An arginine on a β-strand is the most distinctive residue of this site on a GTPase from Oxalobacteraceae, offering a binder both backbone hydrogen bonds and a long, charged side chain. Beside the strand lies a helix with a hydrophobic face and more arginines toward its end.

Target sequence: MTAAVRHATPLTLVSGGRAGEREASIAQVLLPEQPSAVILEGLADGNSILADLAEQTSPSFPLQLLRIAPGCLCCSGNLVLRVTLNRLLRHPPARLFISLADATHIEQLRTWLTASPYDVLLAPQADIVVS

The starting design was an 80-residue minibinder: GKEKKLVKESIEYVEKNPLPNSIYLLVSKSGLGVIIVEKDEPPEYLTIRSPNIEEYAKELAKDLKKEKPDIKVPIVFLDN

The predicted pose of the binder on its target:
């Protein structure tokens, strides 16, 4: 198997359950040696386990956390989301997670993120569906 | 929590004197608030937590202006 010079960033979409449960599911699979980025759709509601973790991170456990307003993912993102995603992918994390407040648009999001230019930058993994 | 407070304070700052067609970058101890102001649209928000958040904000502002040169991108420092 001939591999490209660089590898696409694993992308995991997370949906279902409550916001805190989606955050917990991501936290359970984070690894200290693998810098990760997480995009959370929806308002912060009380305590955020990933926000607390991101506050405690150091160069040896870097976590980048973006929180965006509900609905921002359904329309291929706003300018800031697109710029921050493109910046992120120029110096890619080991893994990228995107947590959706509403799963009804998950296929629209997947279509956007598997189309050019992201089709060569991201490698979709199995979804995490919280029940 | 701290993220909800950051969003609230960021929105409150912008509502006092909004610039049309601007993107505010609001630096605080809790991270970076981002408020997108577009004509005739409700403001949108993001928050970002990343190492070296002040440097992050400055670099983000440069990239935003590169993508949309006539957008205003004020950087504001919140006291919290």

All structures and binding outcomes described here were predicted by computation, and none was measured.

At the start, the binder's third strand paired with the target's strand, with binder Y45, T47 and R49 hydrogen-bonded through the backbone to target A69, R67 and L65. Binder I23, V34, I36, L46 and L64 gathered around V80 on the target helix. Salt bridges flanked this core, joining binder K2 and E3 to target E55 and R67, and binder E59 and D63 to the target's R87 and R90 patch.

## Step 1: Y45Q/L60K

When Y45Q/L60K was applied to the binder, predicted binding fell sharply. Y45 had rested against target L43 and A69, and L60, in the binder's second helix, against target T84. The variant could not be placed reliably on the target. Putting polar side chains into these contacts probably hurt, though either substitution could be responsible.

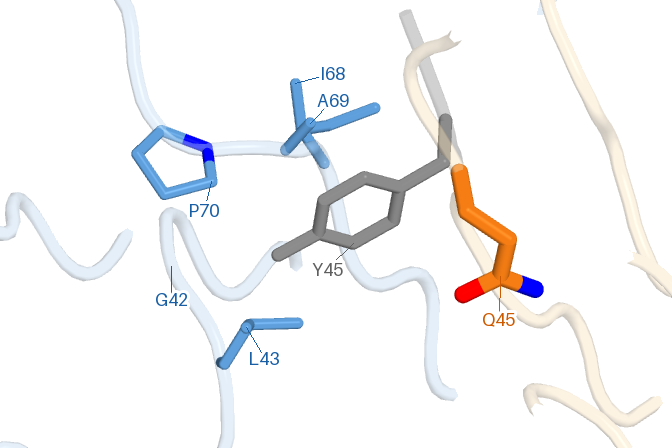
Y45Q, with the old side chain in gray, the new one in orange, and target residues including L43, I68 and A69 in blue. Here and below, any dashes link polar atoms that lie close in one sampled model; the text follows the consensus of the predictions, so the two can differ.

## Step 2: K68Q

Predicted affinity after K68Q was essentially unchanged. This binder loop residue leaned on target L79 as either lysine or glutamine, suggesting that the contact needed no positive charge. The starting design was kept.

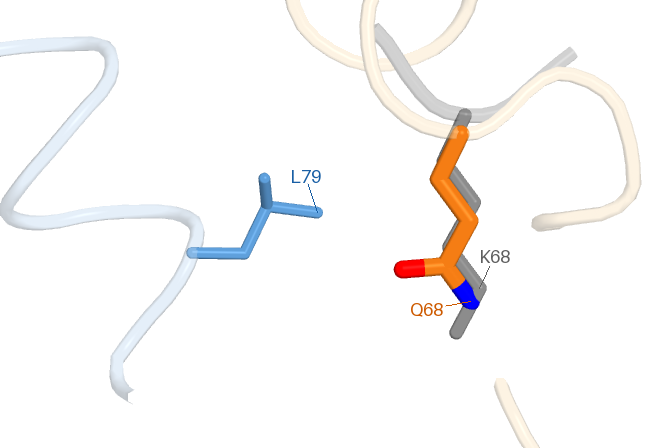
K68Q beside target L79.

## Step 3: T47F

The predicted effect of T47F was weaker binding. Phenylalanine kept the backbone hydrogen bond to target R67 and also lay against that residue, while binder E44 reached target C72. However, binder R49 lost its packing against target A51, A54 and L65. Positions 47 and 49 share a face of the strand, so the ring may have displaced its neighbour.

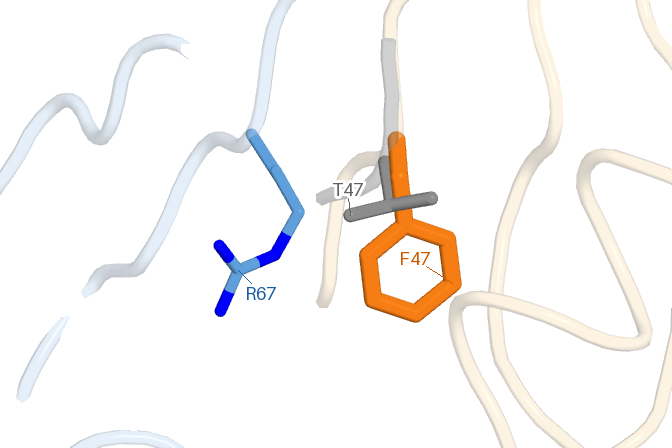
T47F beside target R67.

## Step 4: Y45R/T47R

The computed outcome for Y45R/T47R, against the starting design, was a large loss. Both positions had paired with the target strand, and no dependable binding arrangement emerged afterwards. Losing the tyrosine ring and adding positive charge near target R67 are both plausible causes.

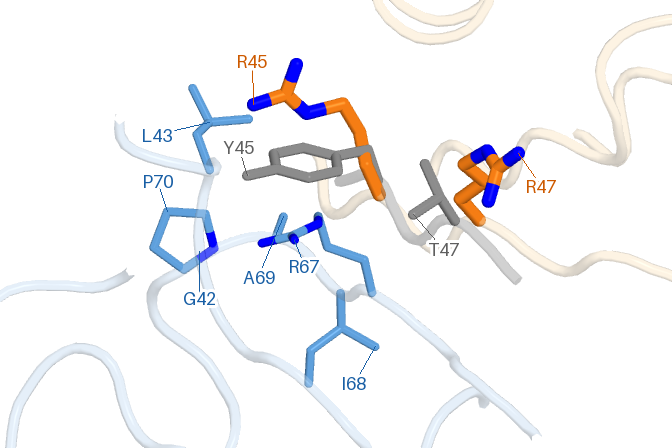
Y45R/T47R with target L43, R67, I68 and A69.

## Step 5: L46I/L64M

The L46I/L64M variant was predicted to bind about as tightly as the starting design, which stayed in place. I46 still met target I68 and V80, and M64 still covered target L79, V80 and V83, as one might expect of conservative hydrophobic swaps. The binder's first helix gained contacts with target A44 and D45, while packing was lost elsewhere, including that of binder Y45 against target L43.

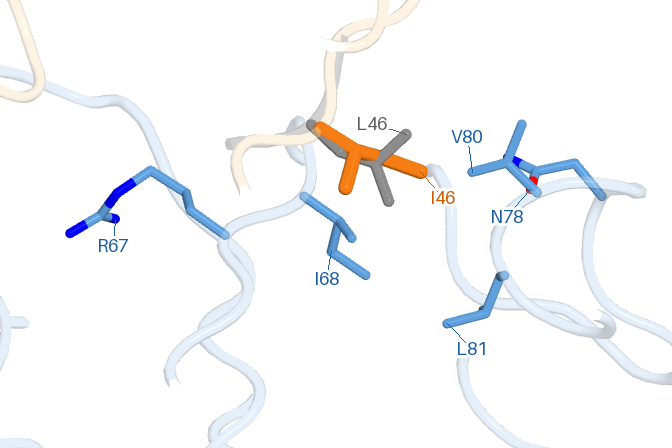
L46I among target I68, V80 and L81.

## Step 6: T47I/R49Y

With T47I/R49Y applied, predicted binding went up, and this became the best design so far. Both positions kept their backbone hydrogen bonds, and Y49 lay against target A51 and L65, though without the arginine's contact with A54. Binder L46 and I48 now reached target L66, and binder E44 met target C72, while binder L60 eased away from target T84. Isoleucine and tyrosine both suit β-strands, and together they may have seated this one more closely.

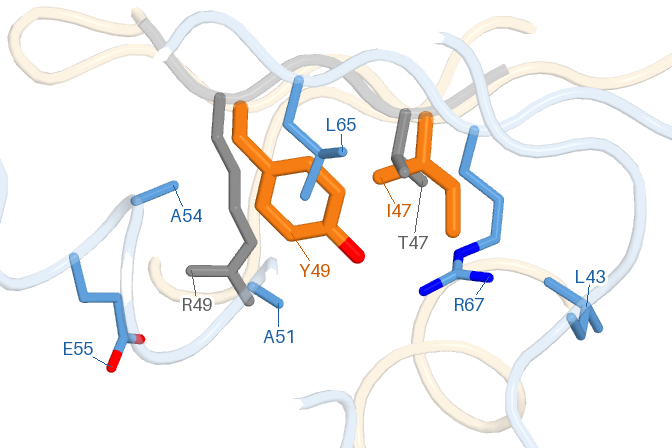
T47I/R49Y facing target A51, A54, L65 and R67.

## Step 7: K4R/I36L

Modelled affinity after K4R/I36L was reduced. In the best design so far, binder K4 touched target L43 and formed a salt bridge with target D45, whereas arginine only grazed L43 and A44. On the binder's second strand, leucine at 36 hardly reached target N78 and V80, where isoleucine had sat firmly. Both substitutions preserved chemical character, so side-chain shape seems to have mattered at one or both positions.

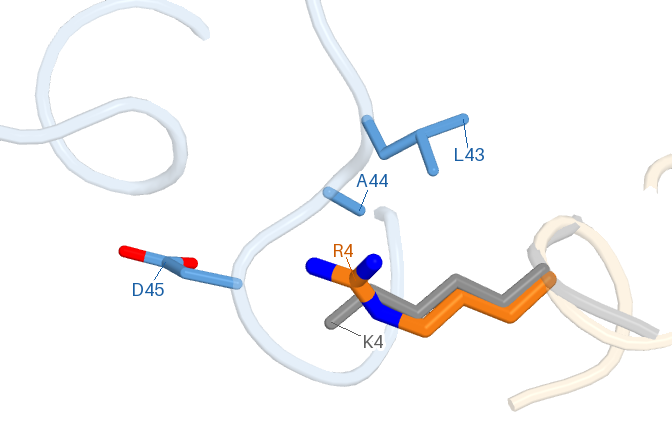
K4R near target L43, A44 and D45.

## Step 8: Y45F/L60A

The expected effect of Y45F/L60A was much weaker binding. F45 retained the backbone bond to target A69 but gave up tyrosine's packing against target L43, I68 and A69. Binder L60 had brushed target V83, T84 and R87, and alanine brushed only R87. The ring's lost contacts could explain this, but so could poorer support for the binder's second helix.

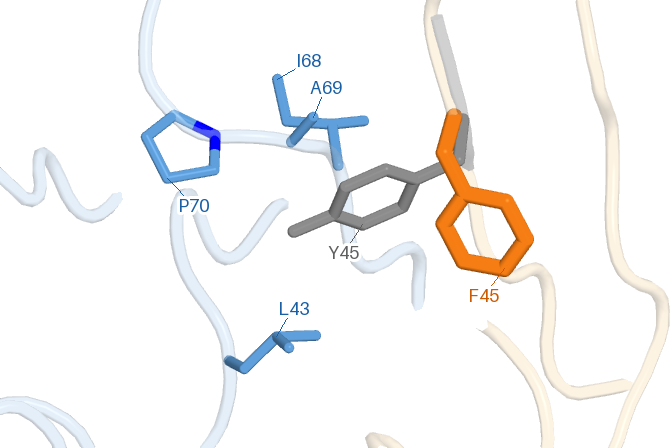
Y45F with target L43, I68, A69 and P70.

## Step 9: E3M/Y49R

For E3M/Y49R, the predicted outcome against the best design so far was a loss. Methionine stayed against target R67 but could not form glutamate's salt bridge. Arginine at 49 kept its backbone bond and turned to pair with target E55, abandoning tyrosine's packing against target A51 and L65. The new charge pair apparently did not repay what was given up.

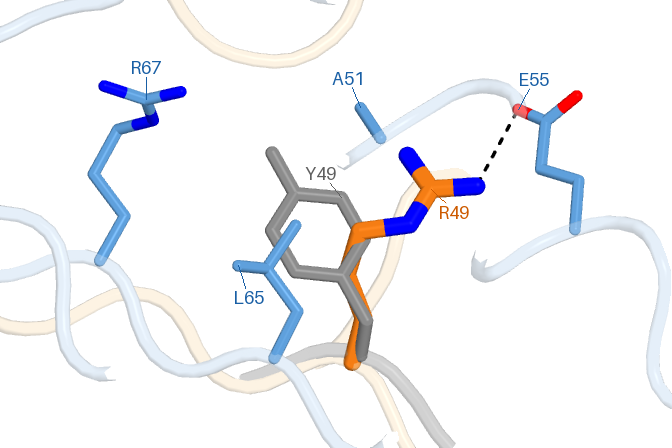
Y49R with target A51, E55, L65 and R67.

## Step 10: L46M

The L46M variant was predicted to bind more tightly than the best design so far, and was carried forward. Methionine touched the same target residues as leucine, L66, I68 and V80, while binder K2 lost its salt bridge to target E55. These contacts do not explain the gain. The flexible, unbranched side chain may simply fit better between the target's strand and helix.

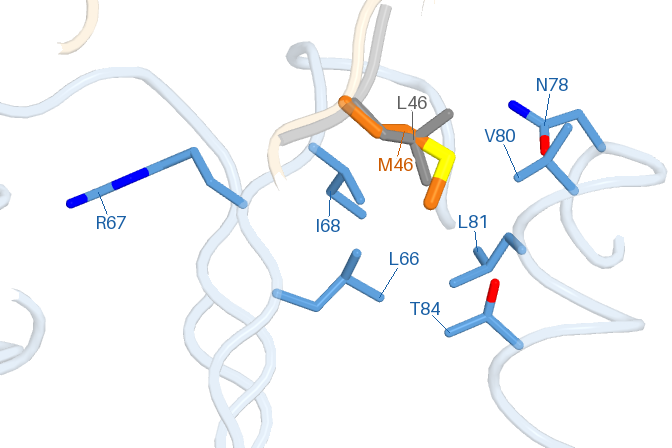
L46M among target L66, I68, V80 and L81.

## Step 11: Y49A/Y56R

When Y49A/Y56R was introduced, computed binding dropped steeply, and the binder's position on the target became uncertain. Alanine removed the ring that had covered target A51 and L65. Y56, in the binder's second helix, had only skimmed target T84 and R87, but an arginine there could be repelled by R87. The two effects cannot be separated.

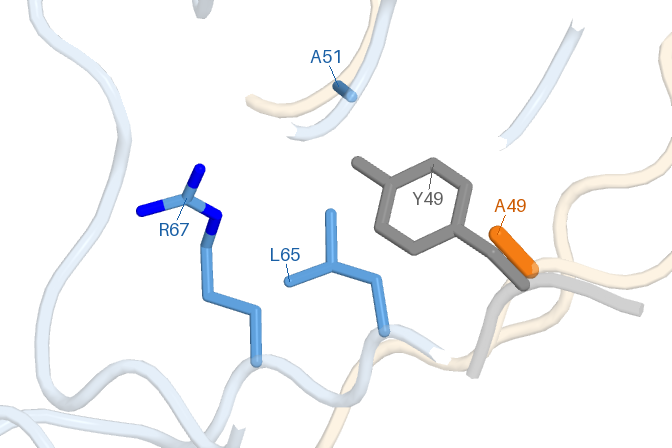
Y49A near target A51, L65 and R67.

## Step 12: E44F/L60W

Predicted affinity after E44F/L60W was greatly reduced. F44 spread over target I68, A69 and C72 but lost glutamate's hydrogen bond to target N78. W60 pressed against target V80 and R87 and hydrogen-bonded to T84. Although peripheral salt bridges appeared, binder I36 lost its packing with target N78, and binder M46 with target L66. The added bulk may have made its contacts at the expense of the core's fit.

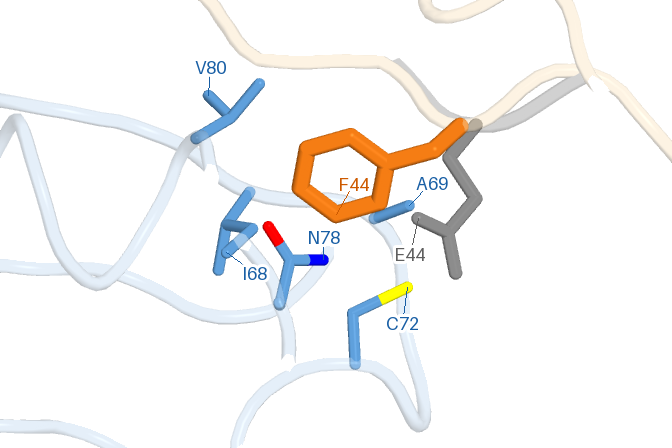
E44F with target I68, A69, C72 and N78.

## Step 13: E3V/E67P

The computed effect of E3V/E67P was binding neither stronger nor weaker, and the pair was not kept. Valine still touched target R67, without the salt bridge or the hydrogen bond to the backbone of target A44. Binder E67 had lain against target L79 and V83, while proline only grazed L79. New contacts from binder K2 to target E55 and binder M46 to target L81 may have compensated.

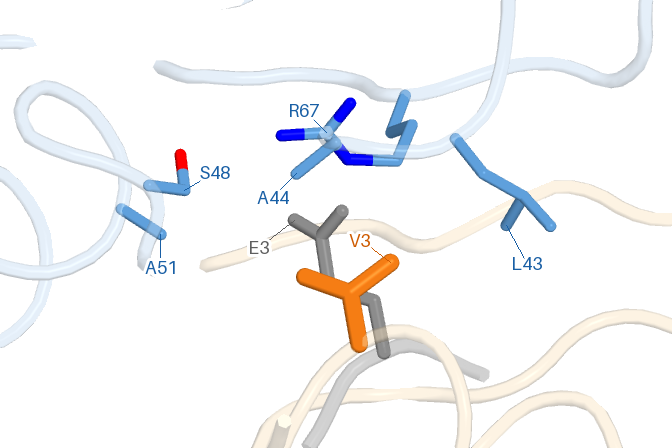
E3V near target L43, A44 and R67.

## Step 14: G33V/Y45W

The modelled outcome for G33V/Y45W was a gain, making it the best design so far. Tryptophan kept the backbone bond and the packing with target L43, I68 and A69, and exchanged a contact with P70 for one with R67. Binder M46 also reached target L81 and binder Y49 reached target A54, though binder E3 lost its bond to target A44. The broader ring is an attractive explanation, but V33, despite making no lasting target contact, could have helped within the binder's fold.

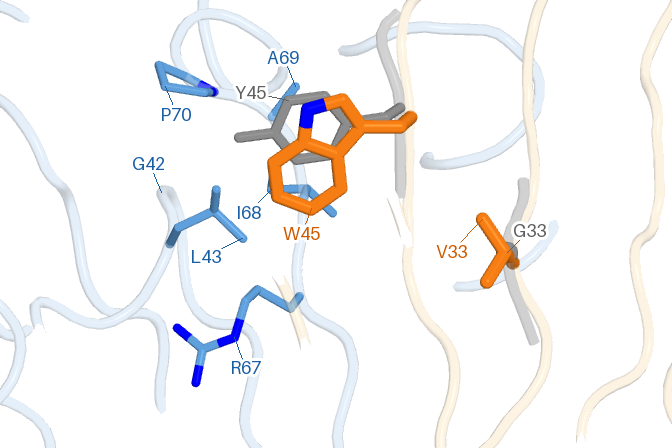
G33V/Y45W with target L43, R67, I68, A69 and P70.

## Step 15: E67Q

The E67Q variant was computed to bind about as tightly as the best design so far, and was not adopted. Glutamine stayed against target L79 and let go of target V83. Neither that contact nor the negative charge appeared important at this end of the binder's second helix.

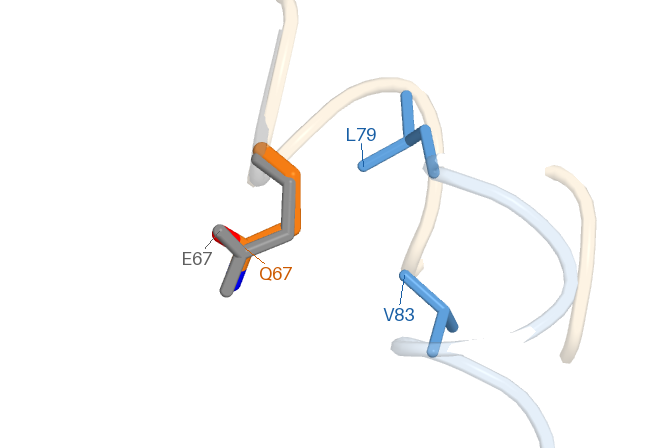
E67Q beside target L79 and V83.

## Step 16: W45Y/I47Y

With W45Y/I47Y applied, predicted binding went down by a wide margin. The backbone bonds survived, but packing against target R67 passed from binder position 45 to 47, and binder L60 lost contact with target T84. Removing the tryptophan may have cost something, and the result also echoed T47F, where a ring at 47 touched R67 yet weakened predicted binding.

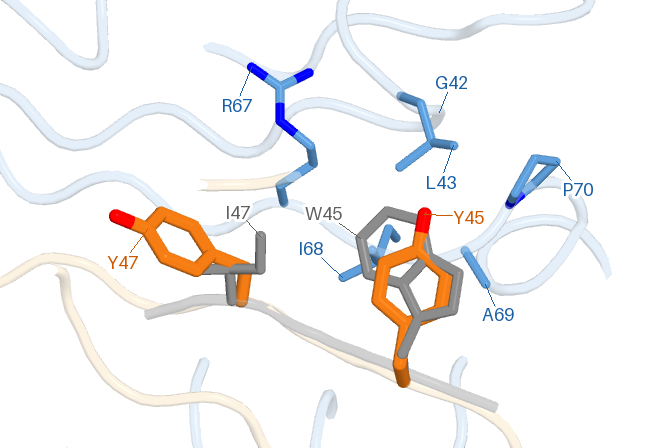
W45Y/I47Y with target L43, R67, I68 and A69.

## Step 17: E3M/E67D

Expected affinity after E3M/E67D was reduced. M3 lay against target L43 and R67 without the salt bridge, D67 kept the contacts with target L79 and V83, and binder Y49 slipped off target A54. Both variants containing E3M fared worse, but E3V/E67P had tolerated losing the same salt bridge. Methionine itself, or aspartate's poor fit to helices, may therefore have contributed.

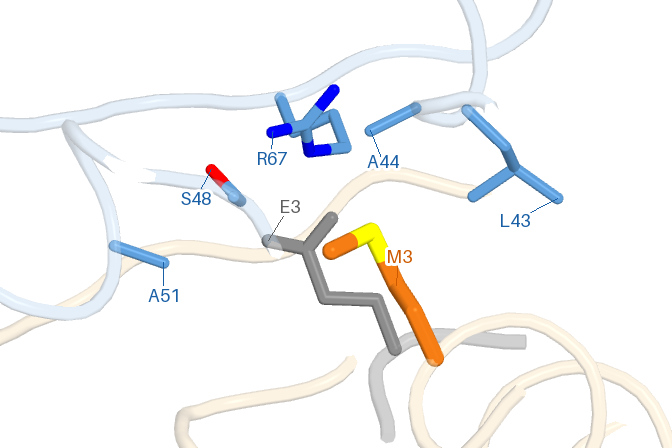
E3M near target L43, A44 and R67.

## What the target wants

The best design overall came from step 14 and carried G33V/Y45W/L46M/T47I/R49Y. It was predicted to bind far better than the start, with a confidently modelled interface.

Final sequence: GKEKKLVKESIEYVEKNPLPNSIYLLVSKSGLVVIIVEKDEPPEWMIIYSPNIEEYAKELAKDLKKEKPDIKVPIVFLDN

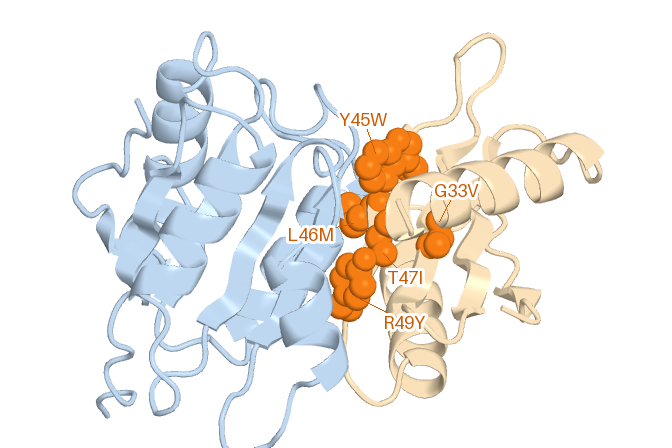
The final complex, with the target in pale blue, the binder in pale orange, and side chains that differ from the start as orange spheres.

The predictions favor a binder strand paired with target L65, R67 and A69 and furnished with hydrophobic side chains. The clearest single preference was methionine at binder position 46, between target L66, I68, V80 and L81. Tryptophan at 45 over target L43 and R67, isoleucine at 47, and tyrosine at 49 over target A51 and L65 were also favored, though each arrived with a partner substitution.

Around that strand, the best design kept binder I23, V34, I36 and L64 against target V80, binder E44 bonded to target N78, and acidic side chains at 3, 59 and 63 facing the target's arginines. Binder positions 67 and 68 both tolerated glutamine.

The predictions argue against an aromatic ring at binder position 47. On the weaker evidence of paired substitutions, they also discourage glutamine, arginine or phenylalanine at 45, phenylalanine at 44, methionine at 3, removing the ring at 49, and replacing L60 with a charged, tiny or bulky residue.